Reshaping a nanobody interface with a Uma2 family endonuclease

We start with a 123-residue nanobody (VHH) set against a Uma2 family endonuclease from an unclassified Microcoleus, possibly just one domain of that protein. Every structure and binding effect here is computed, and none is measured.

Target sequence: MPYSANLKFRCVRPDSTVDFDRDVKVPNYARSGIQEVWLWDLEENCLEVYRQPTINGYTSIQKFERGQQISPLAFPDFVVSIDLILG

Starting nanobody: QVQLQESGGGLVQAGDSLRLSCAASGRNLIVLIMGWFRQAPGKEREFVAASGLTERVADSVKGRFTISRNNAKNTVYLQMNSLKPEDTAVYYCVAFFLERGASSGRAIMIIYWGQGTQVTVSS

This is the structural model for those sequences.
């Protein structure tokens, strides 16, 4: 395995094998018109937020790490700290 | 696979009350927030109430509407008292769900909207 510091943000690692969540589930949610999906990797402490669905997938993808905050679009006053979610 | 089932809408007169219900169902479902939005004809969808860590109710309906939740049934209720014609709208249930990802140590959180239930308040 390569040096672990180079892999601390697996949500952004470019060479992953087929990832059922990213490659199948998330695109299917976009085609179904689901407005917002969060893909959360509890082991890597990272979060991908998908918004603006189209038949070709989401056009907005934002990545969040420990120390950052985000709110769901429908509940802007519900602020979620990535540290708190990851525990 | 995840479903929101709304009920309780209808036609009422000004001053009447209605109680809306929304039940969430699905396998391995954890519901973080449930709430209600409404959309009157020609207007944008607007927030009404939500129940999560705390309950919040929009200022426009504060004192008349209350929200409550039965966690055992994954059901949220909107009690609407002293209804006015301007409360006429389609009321949408909205929920923020947590699902298990396909990979171990993964979670997927989804905002899902119900199909809506019509509330009509005649003067």
């Amino acid at each position: 395995m390569p040096y672990s510091a180079n892999l601390k943000f697996r949500c952004v690692r470019p060479d992953s094998t087929v990832d059922f969540d990213r490659d199948v589930k998330v695109p299917n949610y976009a085609r179904s018109g689901i407005q917002e999906v969060w893909l959360w990797d509890l082991e890597e402490n990272c979060l991908e937020v998908y918004r603006q669905p189209t038949i070709n997938g989401y056009t907005s993808i934002q990545k969040f790490e420990r120390g950052q905050q985000i709110s769901p679009l429908a509940f802007p006053d519900f602020v979620v700290s990535i540290d708190l979610i990851l525990g | 696979q995840v479903q929101l089932q709304e009920s309780g809408g209808g036609l009422v007169q000004a001053g009447d009350s209605l109680r809306l219900s929304c039940a969430a169902s699905g396998r391995n479902l954890i519901v973080l927030i449930m709430g209600w939005f409404r959309q009157a004809p020609g207007k944008e969808r607007e927030f009404v109430a939500a129940s999560g860590l705390t309950e919040r109710v929009a200022d426009s309906v504060k004192g008349r509407f209350t929200i409550s939740r039965n966690n055992a049934k994954n059901t949220v209720y909107l009690q609407m008292n002293s209804l006015k014609p301007e409360d006429t709208a389609v009321y949408y249930c909205v929920a923020f769900f947590l699902e298990r990802g396909a990979s171990s140590g993964r979670a997927i959180m989804i905002i899902y909207w119900g199909q809506g239930t019509q509330v009509t308040v005649s003067s």

Numbering runs sequentially along each chain, without an antibody scheme. The nanobody's CDR3 lies along a target strand, pairing backbone to backbone with the target's E36, W38, W40 and L42, while its R106 forms salt bridges with the target's D19, D21 and D41. Residues from all three CDRs and the framework cover a largely hydrophobic target loop containing P72, A74, F75 and F78. Each round alters the template, meaning the best design so far, and is judged against it.

1. We begin in CDR3 with G105I, which is predicted to impair binding. The backbone hydrogen bond to the target's L42 survives and the isoleucine touches target E43, but the nanobody's S103 loses its backbone hydrogen bond to target D21. A branched side chain may restrict a loop that benefits from glycine's flexibility. We keep the starting design.

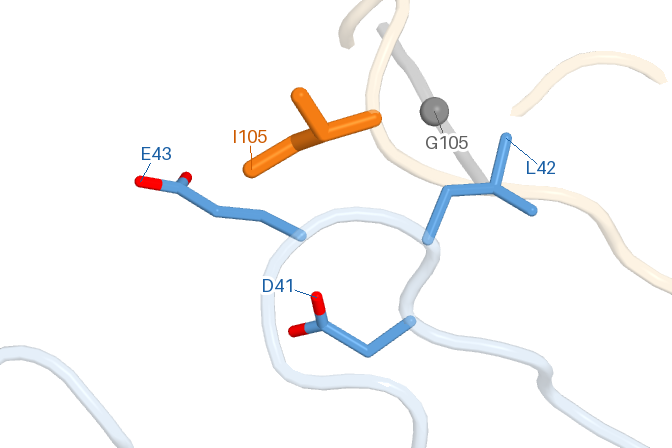
G105I near target D41, L42 and E43, with the old side chain gray, the new one orange and target residues blue. Throughout, dashed lines are the polar contacts of just the one model drawn; the discussion ignores those that don't recur across predictions.

2. F96I, also in CDR3, leaves predicted affinity about the same. Phenylalanine rests on the target's W38 and P72, whereas isoleucine rests on its F75. One hydrophobic contact appears to stand in for another, and the template stays.

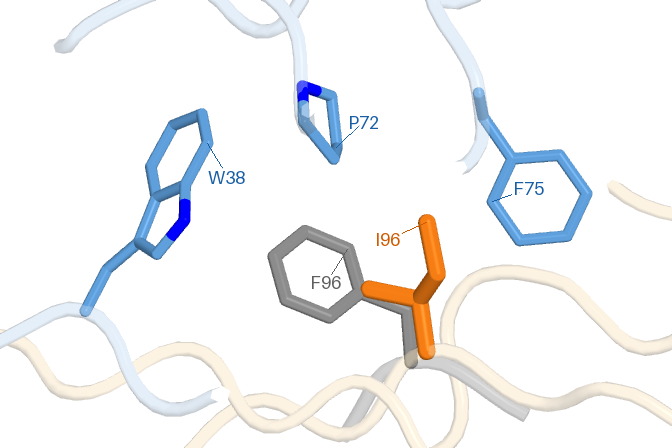
F96I with target W38, P72 and F75.

3. In CDR2 we try L53W, and predicted affinity is higher. Leucine meets only the target's F78; tryptophan keeps that contact and extends to V80, while the nanobody's T54 also settles against target F78. The broad ring probably covers more of this nonpolar surface. W53 enters the template.

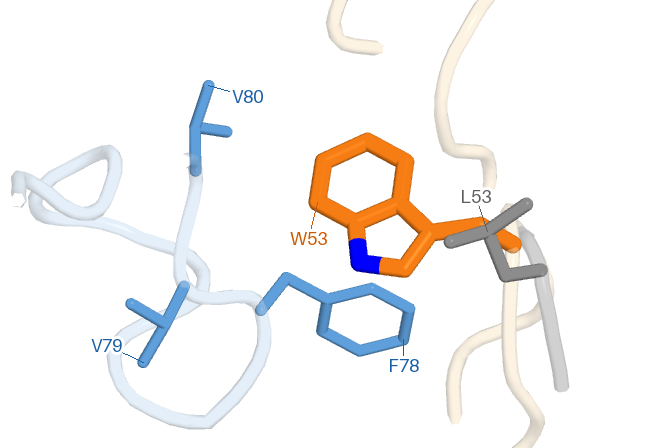
L53W with target F78, V79 and V80.

4. At the same position, W53R is predicted to impair binding severely. Arginine only grazes the target's F78 and L84, and the nanobody's A50 and T54 lose their hold on target F78 too. A flexible, charged side chain seems a poor cover for this patch, so tryptophan stays.

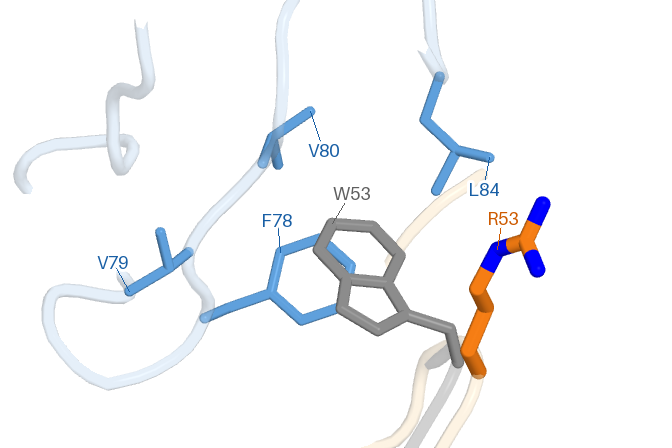
W53R with target F78, V79, V80 and L84.

5. Next come T54R in CDR2 and F96N in CDR3, and the predicted effect is strongly negative. R54 trades contact with the target's F78 for a hydrogen bond to the backbone of its D77. N96 scarcely reaches target P72 and F75, where phenylalanine lies against both and W38. Each substitution gives up nonpolar contact, so we cannot divide the blame, and we keep neither.

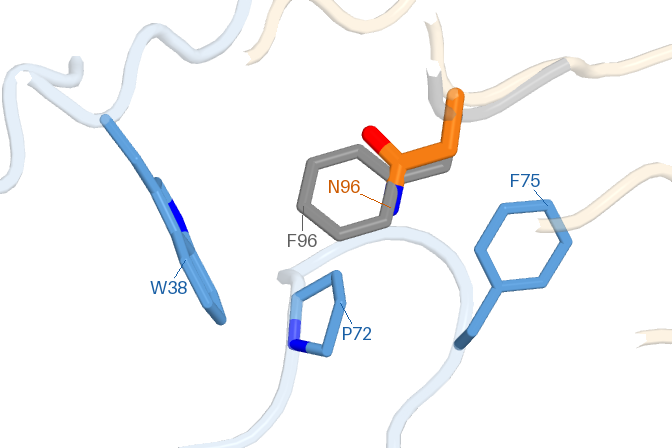
F96N with target W38, P72 and F75.

6. The CDR3 pair F96Y and A107G outperforms the template in silico. Tyrosine leaves the target's W38 but packs against E36, P72, A74 and F75, and hydrogen-bonds to E36 and the backbone of L73 and A74. G107 gives up alanine's packing on target W40 while keeping the backbone bond. Tyrosine's new bonds are an appealing explanation, though this round cannot separate the substitutions. Both are carried forward.

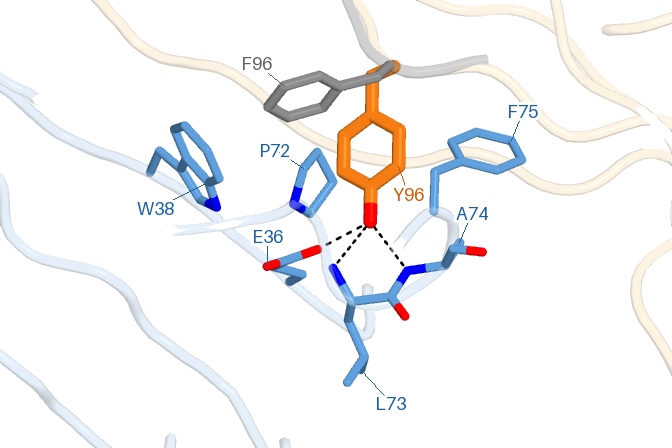
F96Y with target E36, W38, P72, L73, A74 and F75.

7. With A102P and G107A, both in CDR3, predicted affinity is lower. Proline gives up alanine's contact with the target's F20 and its backbone hydrogen bond to D21, and merely brushes L42. A107 regains packing on target W40, while the nanobody's R100 swaps a backbone bond to target K25 for a salt bridge with target D21. The loop seems to resettle less favorably, and the template stands.

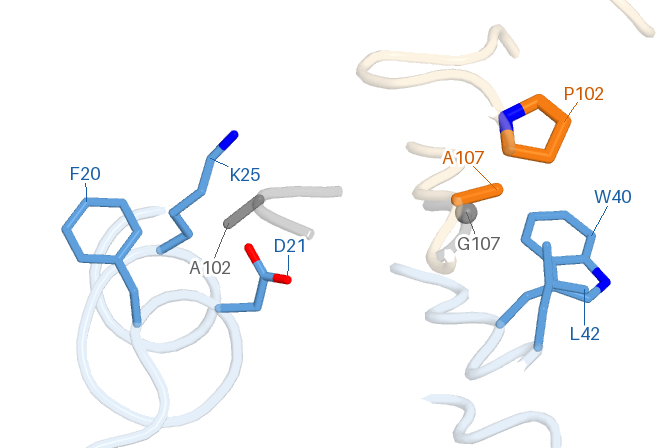
G107A and A102P with target F20, D21, K25, W40 and L42.

8. Now we take A102P alone, and the predicted effect is neutral. The contacts with target F20 and D21 again disappear, but proline now lies on target W40, and the nanobody's E99 and R100 form salt bridges with target K25 and D21, respectively. The previous loss therefore seems to involve A107, at least alongside proline. We retain A102.

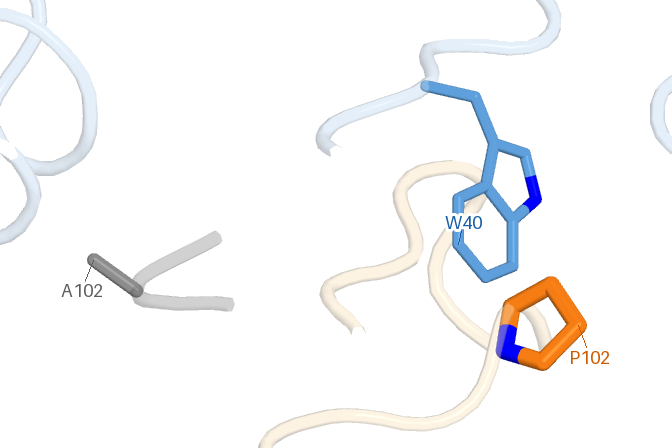
A102P beside target W40, with the old binder laid onto the new pose.

9. R106F, in CDR3, underperforms badly in silico. The template's arginine forms salt bridges with the target's D19, D21, D41 and E44, which phenylalanine cannot do. The variant yields no reliable binding pose, so we cannot describe its contacts. Positive charge at this acidic cluster probably anchors the loop, and R106 stays.

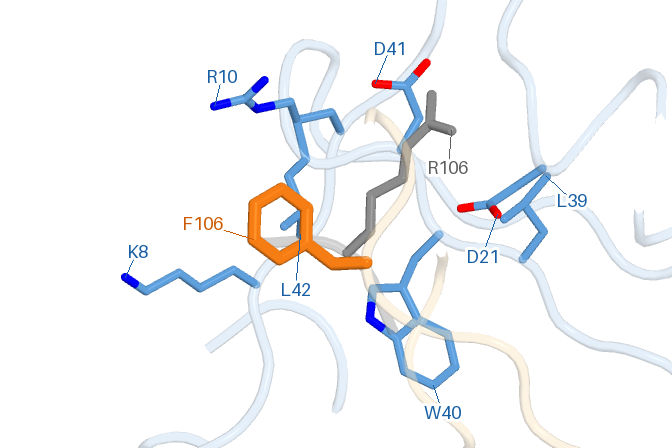
R106F with target residues including D21, L39, W40, D41 and L42.

10. Late in CDR3, I111Q is predicted to improve binding. In the template, isoleucine lies against the target's Q35 and E36. Glutamine keeps the E36 contact and restores the backbone hydrogen bond to it seen in the starting design, while the nanobody's I110 shifts from target V37 to I34. A polar, unbranched-at-the-base side chain may sit more easily beside the glutamate. Q111 joins the template.

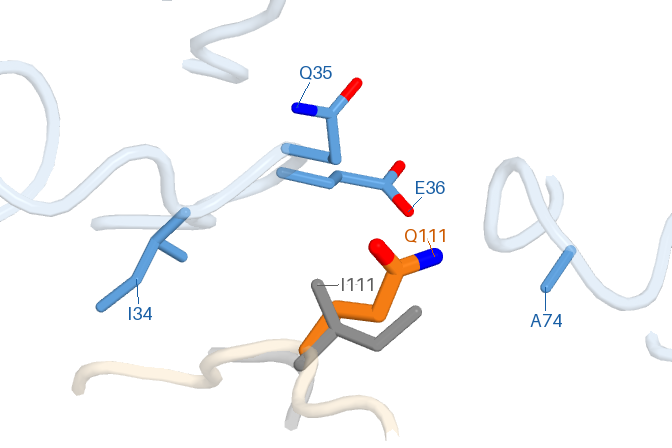
I111Q with target I34, Q35, E36 and A74.

11. Moving to CDR1, I33L makes no appreciable difference to predicted binding. Both isomers contact the target's F75 and F78, and leucine also reaches P72. Either shape appears to serve, so we keep isoleucine.

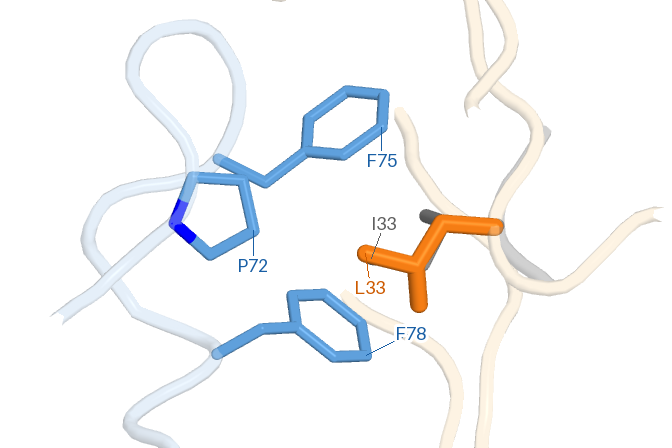
I33L with target P72, F75 and F78.

12. For G35V, also in CDR1, predicted affinity is far lower. Glycine hardly meets the target's F75, and valine only skims A74 and F75. Around it, the nanobody's F37 loses target F75, and its A50 and R56 lose target F78, although T54 and R56 pick up target F75. Added bulk may push the target loop out of its seat. G35 remains.

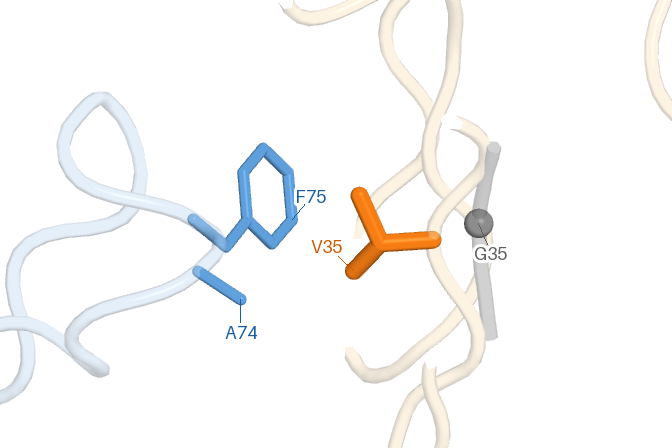
G35V with target A74 and F75.

13. Back in CDR3, G107N performs on a par with the template in silico. Asparagine preserves the backbone bond to the target's W40 and adds packing against it. So there is room for a side chain here, and the backbone pairing may be what matters. The template keeps glycine.

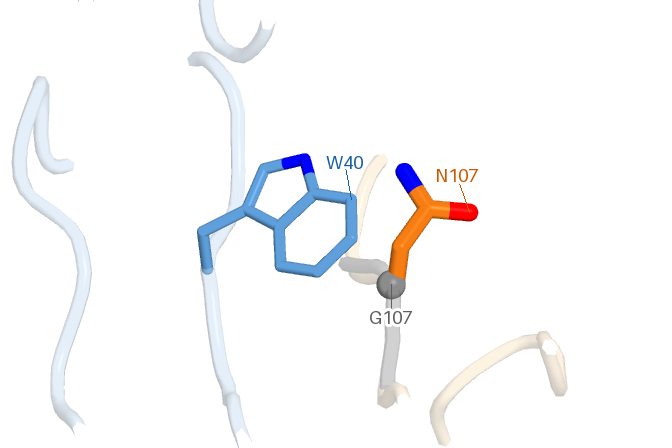
G107N with target W40.

14. Combining A50Y in CDR2 with I108M in CDR3 leaves predicted binding essentially unchanged. Y50 adds the target's D77 to alanine's contacts with F75 and F78, and M108 reaches beyond target L39 to K25 and Y29. However, the nanobody's T54 and R56 lose target F78, and its M109 loses packing on target W40. Gains and losses may cancel, and neither substitution is adopted.

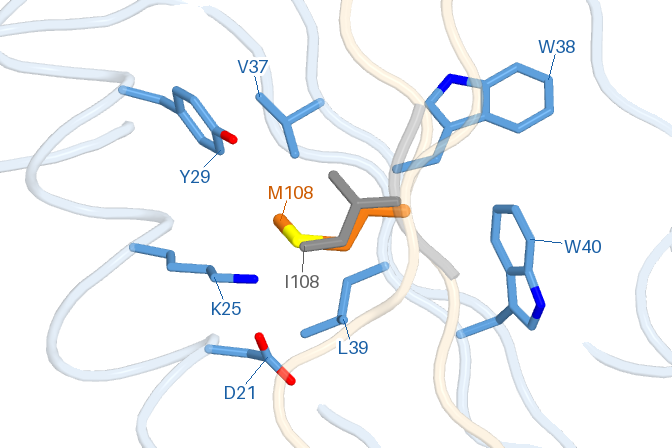
I108M with target residues including K25, Y29 and L39.

15. We return to CDR3 with Y96F, and the predicted effect is large and negative. Without the hydroxyl, the hydrogen bonds to the target's E36, L73 and A74 vanish and the ring falls back onto W38 and P72. The nanobody's F37 and F47 also lose target F75. This single substitution isolates the hydroxyl and supports tyrosine as a main source of the gain in round 6. Y96 stays.

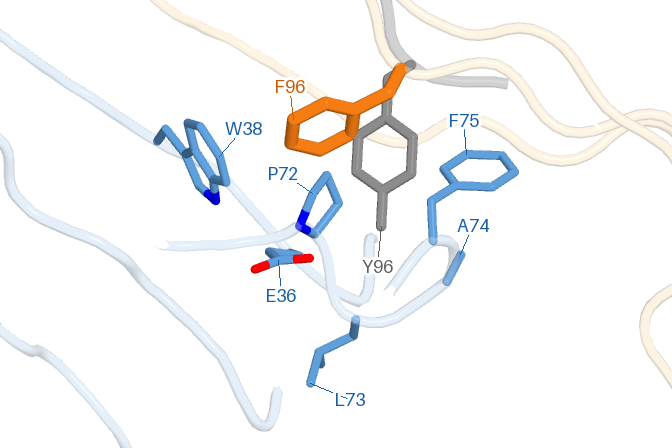
Y96F with target E36, W38, P72, L73, A74 and F75.

16. With R100Y and S103R in CDR3, predicted affinity holds about level. Y100 loses arginine's backbone bond to the target's K25. R103, replacing a serine with little contact, forms salt bridges with target D19, D41 and E44 but comes near the positive target R22. The nanobody's R106 already serves those acids, so a second arginine may add little, or the substitutions may offset each other. We keep the template.

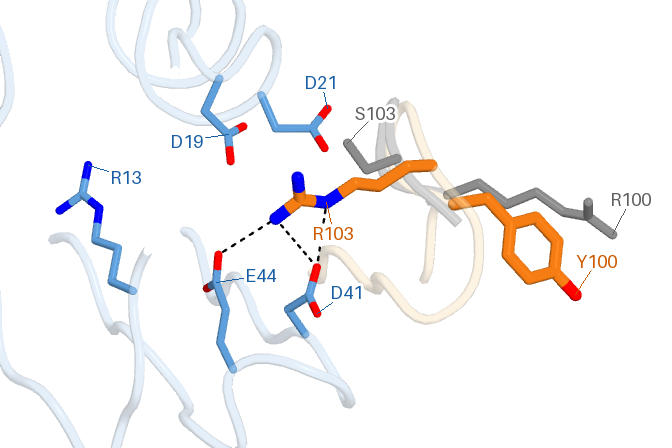
S103R and R100Y with target R13, D19, D21, D41 and E44.

17. V94F, at the base of CDR3, is predicted to impair binding sharply. Valine contacts the target's F75, and phenylalanine touches A74 as well. Yet the nanobody's F37 loses target F75, and its A50 and R56 lose target F78, just as with G35V. Crowding again seems likely, and valine stays.

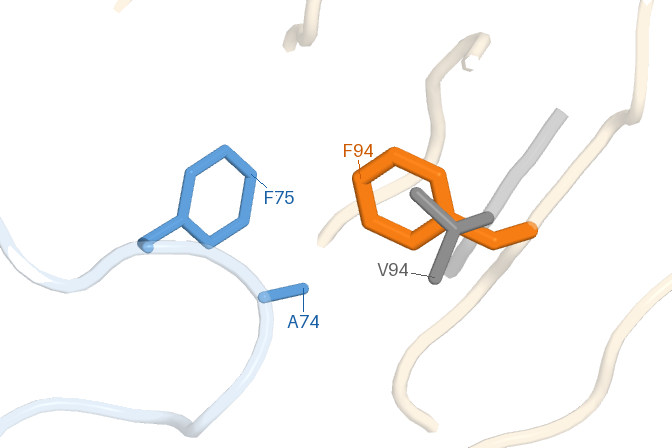
V94F with target A74 and F75.

The best design overall is the template from round 10, carrying L53W, F96Y, A107G and I111Q. Its interface is modelled with confidence, and its predicted affinity is far higher than that of the starting design.

Final nanobody: QVQLQESGGGLVQAGDSLRLSCAASGRNLIVLIMGWFRQAPGKEREFVAASGWTERVADSVKGRFTISRNNAKNTVYLQMNSLKPEDTAVYYCVAYFLERGASSGRGIMIQYWGQGTQVTVSS

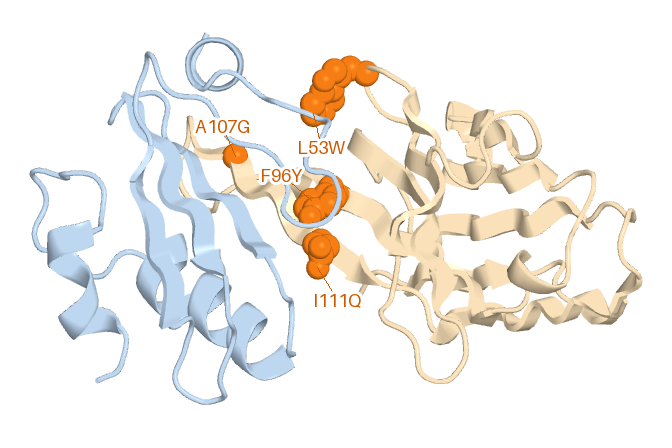
The whole final complex, with the target pale blue, the nanobody pale orange and side chains that differ from the start as orange spheres.

So what does this target want? At its hydrophobic loop, the predictions favor a broad aromatic such as the nanobody's W53 over target F78 and V80, and the nanobody's Y96, whose ring packs on the loop while its hydroxyl bonds to target E36 and the nearby backbone. Around target F75 they favor keeping nanobody positions 35 and 94 small, as glycine and valine, with isoleucine or leucine at 33.

Along the target strand, the predictions favor continuous backbone pairing through nanobody positions 105, 107, 109 and 111, with glycine at 105, glycine or asparagine at 107 and glutamine at 111. At the target's acidic cluster they favor the nanobody's R106. They argue against removing that charge or the hydroxyl at 96, putting arginine at 53, and adding bulk where the target's F75 has to sit.